Fitting a nanobody to a charged helical surface

How does a binder grip a surface made largely of long, flexible, polar side chains? Charges and amides are comfortable in water, and burying them pays only when they find suitable partners. That was the problem posed by our target, a Neisseriaceae protein containing a lysozyme inhibitor LprI-like N-terminal domain. Its helices presented arginine, lysine, glutamate and asparagine, interspersed with a few hydrophobic residues.

The target sequence was: MQKKIYFLLLFISVNSFAGPGISNDEQLQQLEARYNQTKLQMNRIYHRMQRGMPANEFQWFSTVQRKWIDYRNANCRYYGRSATGQIECLENMNVTRIKEMQEILRNYQ

The starting nanobody was: QVQLQESGGGLVQAGGSLRLSCAASGTIPRFDIGGWYRQAPGKQREWVAGITSNGQAGYADFVKGRFTISRDNAKNTVFLQMNSLKPEDTAVYYCNREDFLDDDGRGPWGKGTQVTVSS

Co-folded model of the target and the binder:
């Protein structure tokens, strides 16, 4: 219906980005911090799996995880045409993988 | 391209403390994670602790509370303060400084520093 909303317009745009003071470098640093947190989370769950699974089964998982890391890196290099895009891809894949690893470990608890 | 040198290991009695250092030189990765790992004879290397470039730390469950990881970015050095040491902490300790793409534990590694905890 209506729209005289151009008063609101910019509110739409403004509402979405009411903090335009963040530089590109600061945005990249924030994204890298989020990604690095997922790496620490992955290290912790990986180590819990190392301690919580039979040694031969963990050795197999370790092989799978190394291949998964190679795939993640290749996949994110393909889609990430900028440093920001690549890091966003890495973070998103890590978040999903952590959930998968937690589910695997639950079978041994 | 990064060169790593671990130091600070030694022989201590159970309950003792050691402080490990990992000095980095050469090309240091941007936005790296500093990490400590350990390997006892006949066992696989295992993660001990990690610290992000902005100072967030994470620990394996077995060392939390006894060890503290820290870093001095001006000196390109990562530290591991180890308190309340136990004989099962006996291992060669390795550090690494991983780029944001290198998180698979394949190196490069330094020569390591031996920690021996006697009962």
């Amino acid at each position: 219906m209506q729209k005289k909303i151009y008063f609101l317009l910019l509110f739409i745009s403004v509402n979405s980005f009411a903090g335009p003071g963040i530089s590109n470098d600061e945005q990249l640093q924030q994204l890298e911090a989020r990604y690095n947190q997922t790496k620490l989370q992955m290290n912790r769950i990986y180590h819990r799996m190392q301690r919580g699974m039979p040694a031969n089964e963990f050795q197999w998982f370790s092989t799978v995880q190394r291949k998964w890391i190679d795939y993640r890196n290749a996949n994110c290099r393909y889609y990430g045409r900028s440093a920001t895009g690549q890091i966003e891809c890495l973070e998103n894949m890590n978040v999903t993988r952590i959930k998968e690893m937690q589910e695997i470990l639950r079978n041994y608890q | 391209q990064v060169q790593l040198q671990e130091s600070g290991g030694g022989l201590v009695q159970a309950g003792g403390s050691l402080r490990l250092s990992c000095a980095a030189s050469g090309t240091i990765p941007r936005f790296d994670i500093g990490g400590w790992y350990r390997q006892a004879p006949g066992k696989q290397r295992e993660w001990v602790a990690g610290i992000t470039s902005n100072g967030q730390a994470g620990y394996a469950d077995f060392v939390k509370g006894r060890f503290t990881i820290s870093r001095d970015n001006a000196k390109n050095t990562v530290f591991l303060q180890m308190n309340s040491l136990k004989p099962e902490d006996t291992a060669v300790y390795y550090c690494n400084r991983e780029d944001f793409l290198d998180d698979d534990g394949r190196g490069p590694w330094g020569k390591g520093t031996q920690v021996t905890v006697s009962s």

Residues were numbered sequentially along each chain, without an antibody numbering scheme. All structures and binding effects came from computation, and none was measured. Each candidate was built on the best design so far, the working design, and compared with it.

We began with tryptophan in place of Tyr59 in the binder's CDR2 loop, and the model predicted that it would bind just as strongly. Both rings only grazed the target's Arg44, so the larger one apparently had little to offer. The binder's Asp61 gained a salt bridge to that arginine, but the starting design stayed.

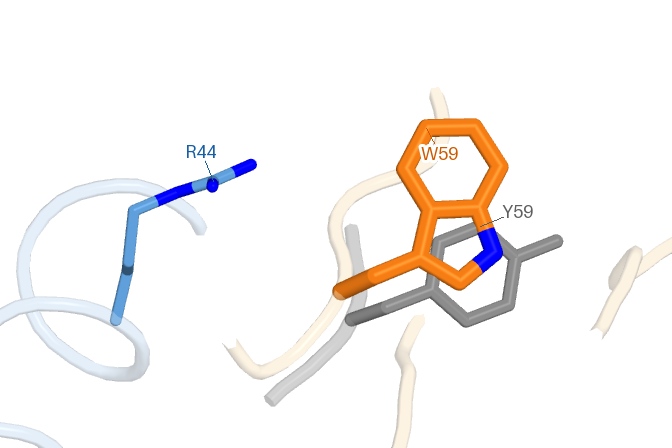
Tryptophan in place of the binder's Tyr59 near the target's Arg44, with the old side chain gray, the new one orange and target residues blue. These views use one predicted model apiece and draw its polar contacts as dashes; the text follows the consensus of the predictions, so the two can differ.

Aspartate in place of Asn54 in CDR2, with serine in place of Arg106 in CDR3, brought a large predicted loss. Asn54 had lain at the edge of the target's Ala33, and Arg106 had formed a salt bridge with its Asp70. The model could not place this candidate reliably, and the two mutations could not be judged separately.

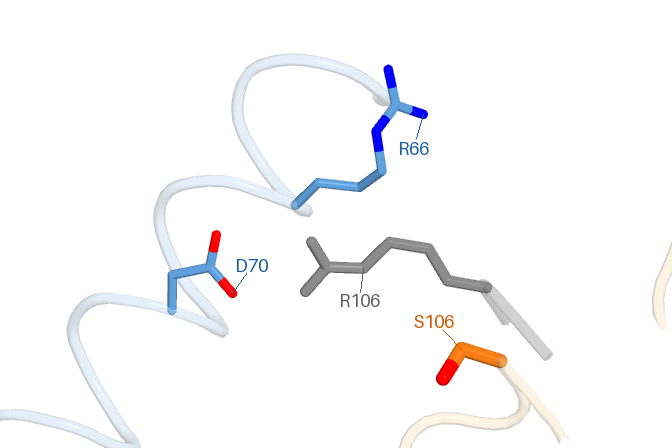
Serine in place of Arg106, laid onto the earlier pose, with the target's Arg66 and Asp70.

Per the model, leucine in place of Gln56 in CDR2 lowered affinity sharply. Like glutamine, it rested against the target's Gln37, but the pose shifted. The binder's Phe100 left the target's Tyr35 and Leu90 for Tyr46, and its Leu101 lost a backbone hydrogen bond to Asn73. A polar side chain may have suited this amide-rich neighborhood better.

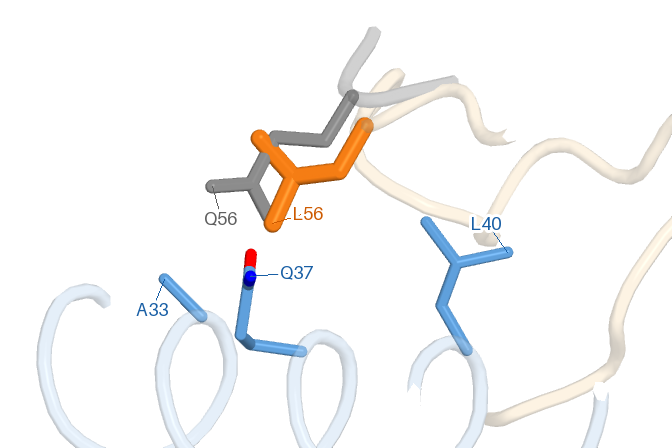
Leucine in place of Gln56, with the target's Ala33, Gln37 and Leu40.

With asparagine in place of Gly58 in CDR2, predicted binding was far weaker. Glycine had lightly touched the target's Leu40 and Arg44, and the candidate had no dependable pose. Perhaps there was no room for a side chain, or the backbone needed glycine's freedom.

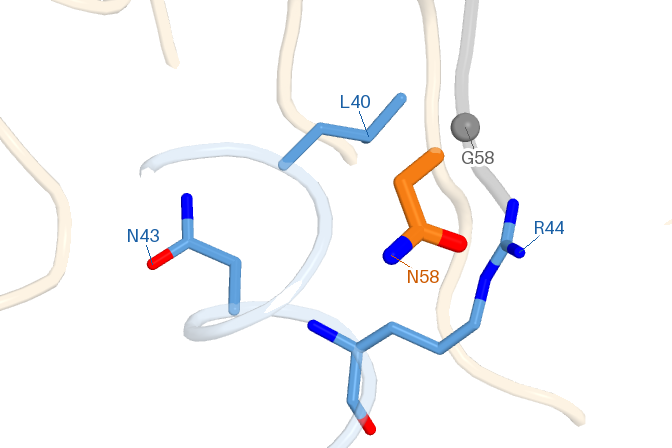
Asparagine in place of Gly58, with the target's Leu40, Asn43 and Arg44.

A candidate carrying threonine in place of Ser53 in CDR2 and glutamate in place of Asp99 in CDR3 underperformed the working design in the model. Threonine skimmed the target's Asn36, as serine had. Glutamate kept the charge but lost aspartate's backbone hydrogen bond to the target's Lys39, only brushing that residue and Tyr35. A new salt bridge from the binder's Asp104 to the target's Arg66 evidently did not compensate.

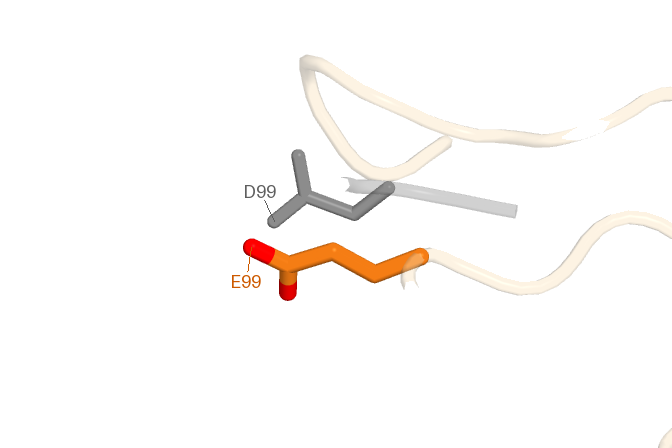
Glutamate in place of Asp99, with no target residue near enough to be drawn.

Given tyrosine in place of Phe31 in CDR1 and aspartate in place of Asn54, the binder was expected to bind far less strongly. Phe31 had leaned on the target's Glu32, and no reliable pose emerged after the mutations. Both candidates with Asp54 had now behaved this way, possibly because it brought negative charge near Glu32, though it was never tested alone.

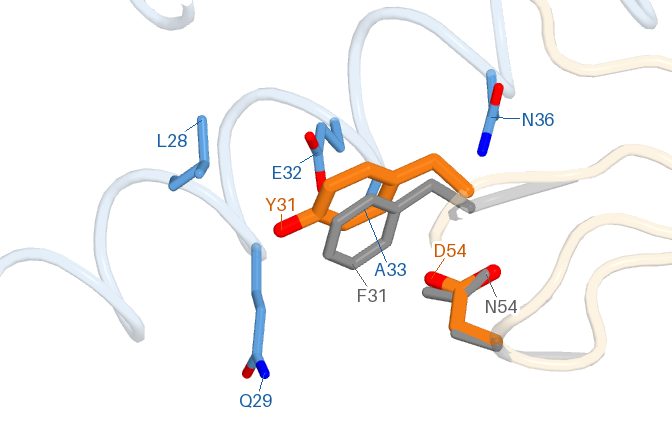
Tyrosine in place of Phe31 and aspartate in place of Asn54, laid onto the earlier pose, with the target's Glu32, Ala33 and Asn36.

The computed outcome of aspartate in place of Glu98 in CDR3 was a loss. Glutamate had just reached the target's Lys39, whereas the shorter acid made no lasting contact. The pose moved, again taking the binder's Phe100 off the target's Tyr35 and Leu90 and breaking the hydrogen bond from Leu101 to the target's Asn73. Even a mutation that preserved charge could apparently unsettle this loop.

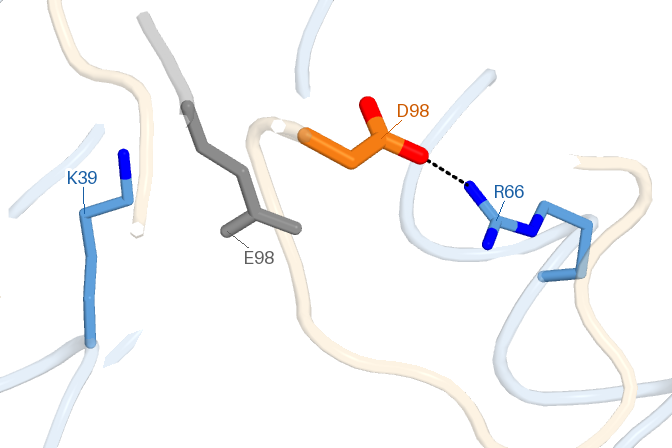
Aspartate in place of Glu98, with the target's Lys39 and Arg66.

According to the model, histidine in place of Arg30 in CDR1 greatly lowered affinity. Arginine had formed a salt bridge with the target's Glu32, and the candidate could not be placed with confidence. Shorter and mostly neutral, histidine was probably a poor partner for that acid.

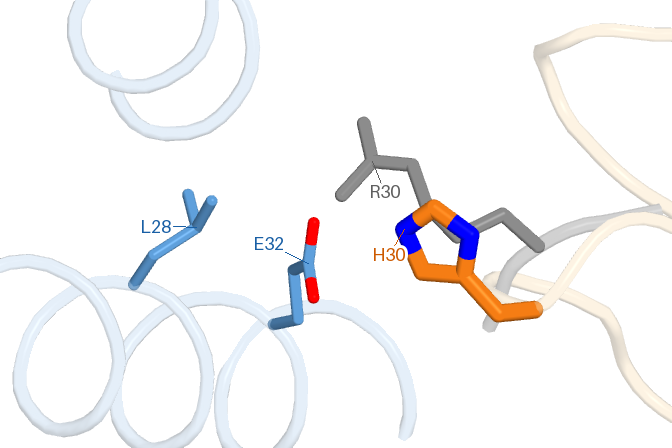
Histidine in place of Arg30, laid onto the earlier pose, with the target's Leu28 and Glu32.

With isoleucine in place of Phe100 in CDR3, predicted binding was stronger, and this became the working design. Phenylalanine had packed against the target's Tyr35, Ile87 and Leu90. Isoleucine kept the packing and backbone hydrogen bond with Tyr35 but gave up the other two residues. Elsewhere, the binder's Glu46 settled against the target's His47, while its Arg30 lost the bridge to Glu32. These contacts did not readily explain the gain, although a compact side chain may have let the loop sit better.

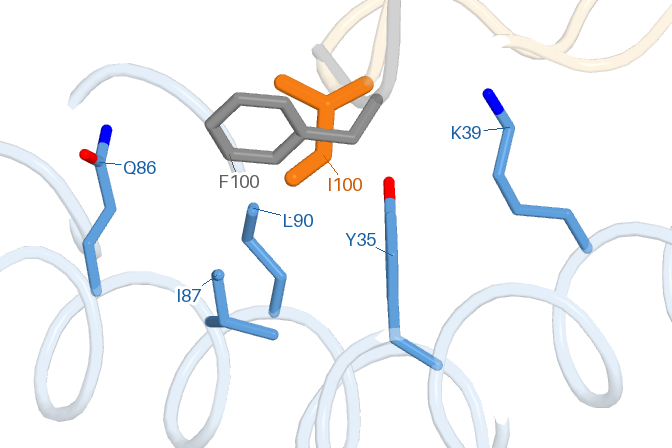
Isoleucine in place of Phe100, with the target's Tyr35, Ile87 and Leu90.

Next came leucine in place of Tyr59 and phenylalanine in place of Leu101 in CDR3, a pair that fell far short of the working design in predicted binding. Position 59 still only grazed the target's Arg44. Leu101 had packed on the target's Asn73 and Leu90 and made backbone hydrogen bonds to Arg72 and Asn73, but phenylalanine merely brushed Ile69. The binder's Asp99 and Ile100 lost backbone hydrogen bonds too, suggesting a dislodged loop.

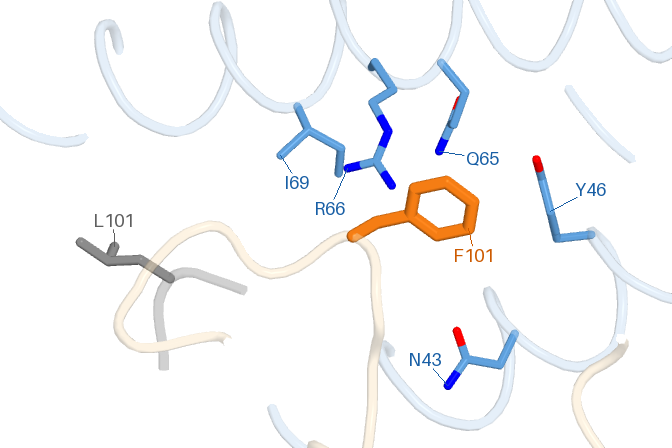
Phenylalanine in place of Leu101, with the old binder laid onto the new pose near the target's Tyr46, Arg66 and Ile69.

With lysine in place of Phe31 and tryptophan in place of Asp103 in CDR3, the binder was predicted to bind more strongly, and both mutations were carried forward. Lysine turned simple packing on the target's Glu32 into a salt bridge. Aspartate had touched the target's Ile69 and paired with Arg72; tryptophan gave up that pairing and packed on Arg66 and Ile69, plausible partners for a broad ring. The binder's Asn54 and Gln56 also gained hydrogen bonds, to the target's Asn36 and Ala33 backbone respectively. Neither mutation could take the credit alone.

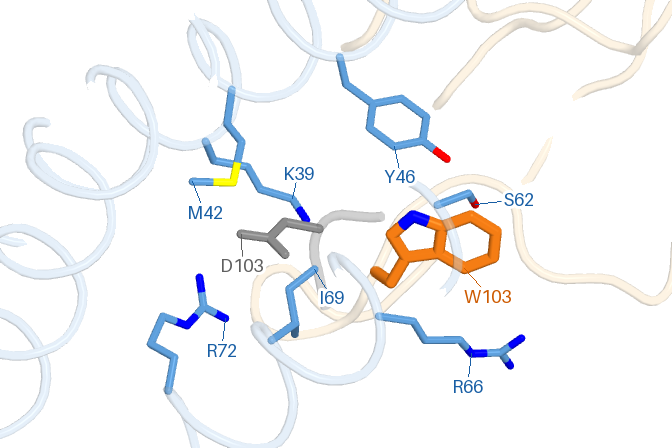
Tryptophan in place of Asp103, with the target's Arg66, Ile69 and Arg72.

Arginine in place of Ile33 in CDR1, with glycine in place of Arg106, produced a large computed loss. Isoleucine had packed on the target's Lys39, while arginine found no steady partner, perhaps repelled by the like charge. Arg106 no longer had a stable contact to lose, and glycine just touched the target's Arg66. The salt bridge from the binder's Lys31 and the backbone hydrogen bond from its Ile100 both disappeared.

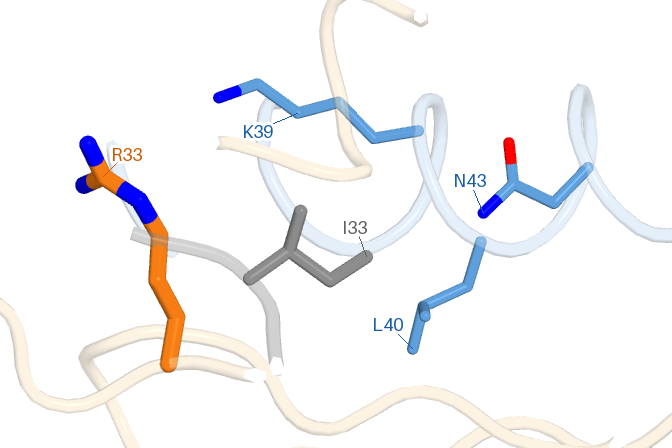
Arginine in place of Ile33, with the target's Lys39, Leu40 and Asn43.

Per the model, tyrosine in place of Asn54 probably lowered affinity. The ring packed on the target's Gln29, Glu32 and Ala33 and hydrogen-bonded to Glu32. However, the target's Asn36 lost its hydrogen bonds to both binder positions 54 and 56. The small amide network seemed to be worth more than the added surface.

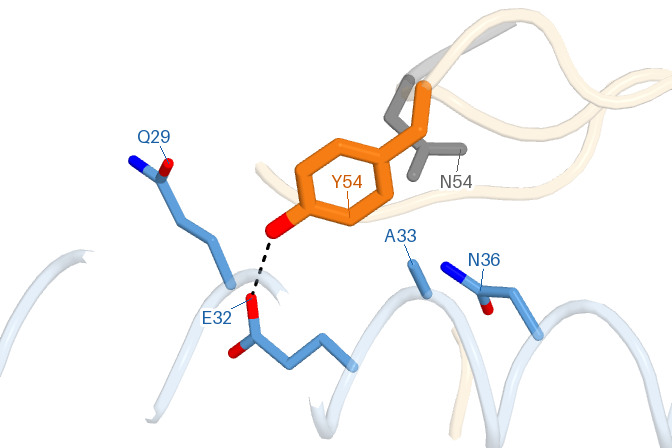
Tyrosine in place of Asn54, with the target's Gln29, Glu32, Ala33 and Asn36.

With tryptophan in place of Lys31, modelled binding was far weaker. The lysine's salt bridge to the target's Glu32 gave way to no persistent contact, although the binder's Arg30 took over that pairing. The binder's Ile100 and Leu101 also stopped packing on the target's Tyr35, so the bulky ring may have disturbed the wider fit.

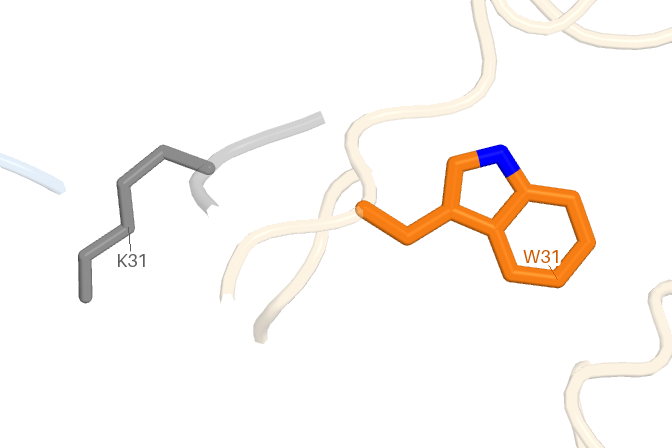
Tryptophan in place of Lys31, with the old binder laid onto the new pose and no target residue near enough to be drawn.

A candidate with tyrosine in place of Ile33 and tryptophan in place of Ile100 trailed the working design in the model. Tyrosine traded packing on the target's Lys39 for glancing contact with Leu40 and Asn43. Tryptophan kept none of isoleucine's hold on the target's Tyr35 and Lys39. Either ring, or both, may have been too large.

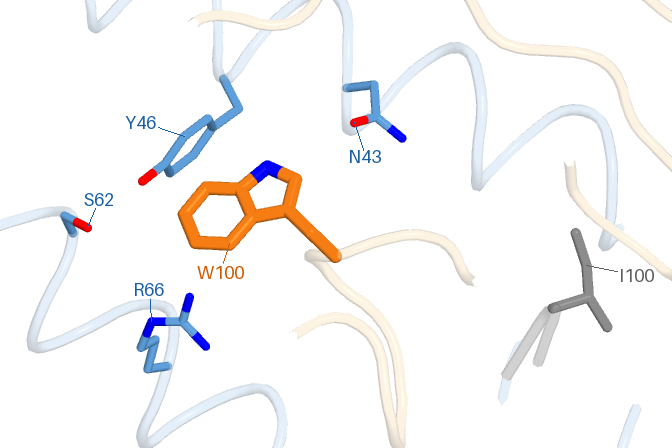
Tryptophan in place of Ile100, with the old binder laid onto the new pose near the target's Asn43, Tyr46 and Arg66.

Given tryptophan in place of Gln56 and tyrosine in place of Arg106, the binder was expected to bind much less strongly. The rings found packing, tryptophan on the target's Gln37 and tyrosine on its Arg66. But glutamine's hydrogen bonds to the target's Ala33 and Asn36 vanished, along with the one from the binder's Asn54. That echoed the earlier leucine at position 56, though the second mutation clouded the comparison.

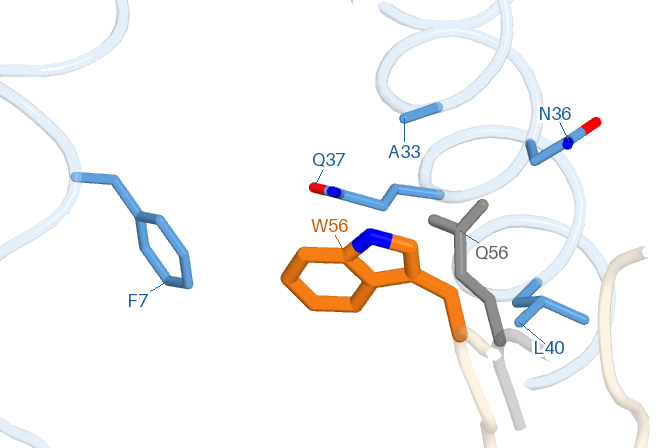
Tryptophan in place of Gln56, with the target's Ala33, Asn36 and Gln37.

The predicted outcome of threonine in place of Tyr59, with phenylalanine in place of Leu101, was a large loss. Threonine gained a backbone hydrogen bond to the target's Arg44. Phenylalanine kept the backbone bonds to the target's Arg72 and Asn73 but packed on Leu90 instead of Tyr35. Such modest changes hardly explained the drop. Both candidates with Phe101 had fared badly, but both had also lost the ring at position 59.

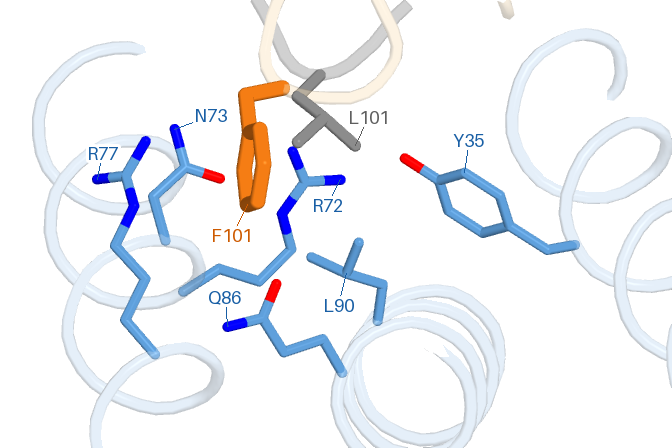
Phenylalanine in place of Leu101, with the target's Tyr35, Arg72, Asn73 and Leu90.

According to the model, lysine in place of Arg106 probably left affinity unchanged. Neither side chain held a steady contact with the target, and the charge was preserved. The working design stayed as it was.

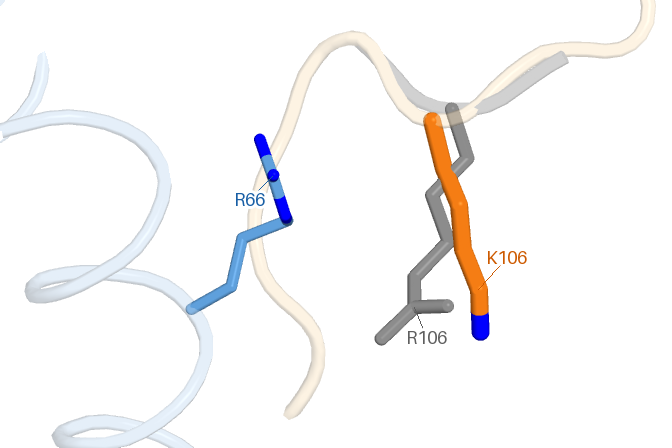
Lysine in place of Arg106, with the target's Arg66.

The best design therefore carried lysine in place of Phe31, isoleucine in place of Phe100 and tryptophan in place of Asp103. Its interface was modelled with confidence, and it was predicted to bind far better than the starting nanobody.

Its sequence was: QVQLQESGGGLVQAGGSLRLSCAASGTIPRKDIGGWYRQAPGKQREWVAGITSNGQAGYADFVKGRFTISRDNAKNTVFLQMNSLKPEDTAVYYCNREDILDWDGRGPWGKGTQVTVSS

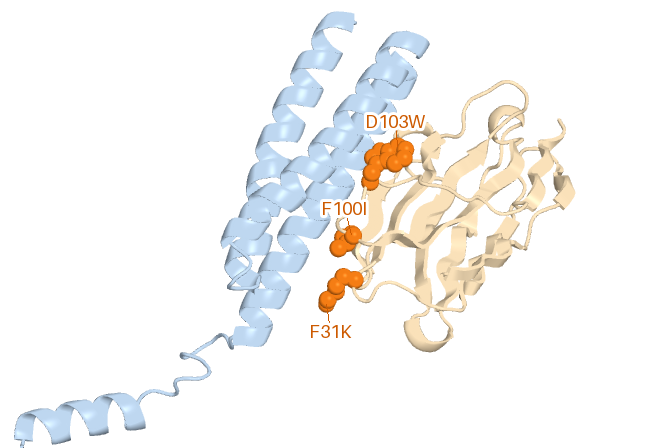
The final complex, with the target pale blue, the binder pale orange and side chains that differ from the start as orange spheres.

So what did this target want? The predictions favored a positive charge in CDR1 facing the target's Glu32, ultimately lysine at position 31, and neutral amides at binder positions 54 and 56 to hydrogen-bond with the target's Asn36 and Ala33 backbone. They favored compact aliphatic side chains at binder positions 33, 100 and 101 against the target's Lys39 and Tyr35, with the CDR3 backbone bonded to Tyr35, Lys39, Arg72 and Asn73. A large ring fitted at binder position 103, against the target's Arg66 and Ile69, beside an Asp104 that paired with the target's Lys39.

The framework contributed too, though it was never varied. Its Trp47 and Phe62 packed around the target's His47, and its Glu46 and Asp61 paired with the target's Arg51 and Arg48.

The predictions argued against replacing the binder's Gly58, shortening its Glu98, or putting tryptophan at position 31, leucine at 56 or tyrosine at 54. With less certainty, because the mutations came in pairs, they disfavored an acid at 54, arginine at 33, and large rings at 33, 56 and 101, as well as tryptophan at 100. Above all, they favored side chains that preserved the surrounding hydrogen bonds and the seating of CDR3 over those that simply added surface.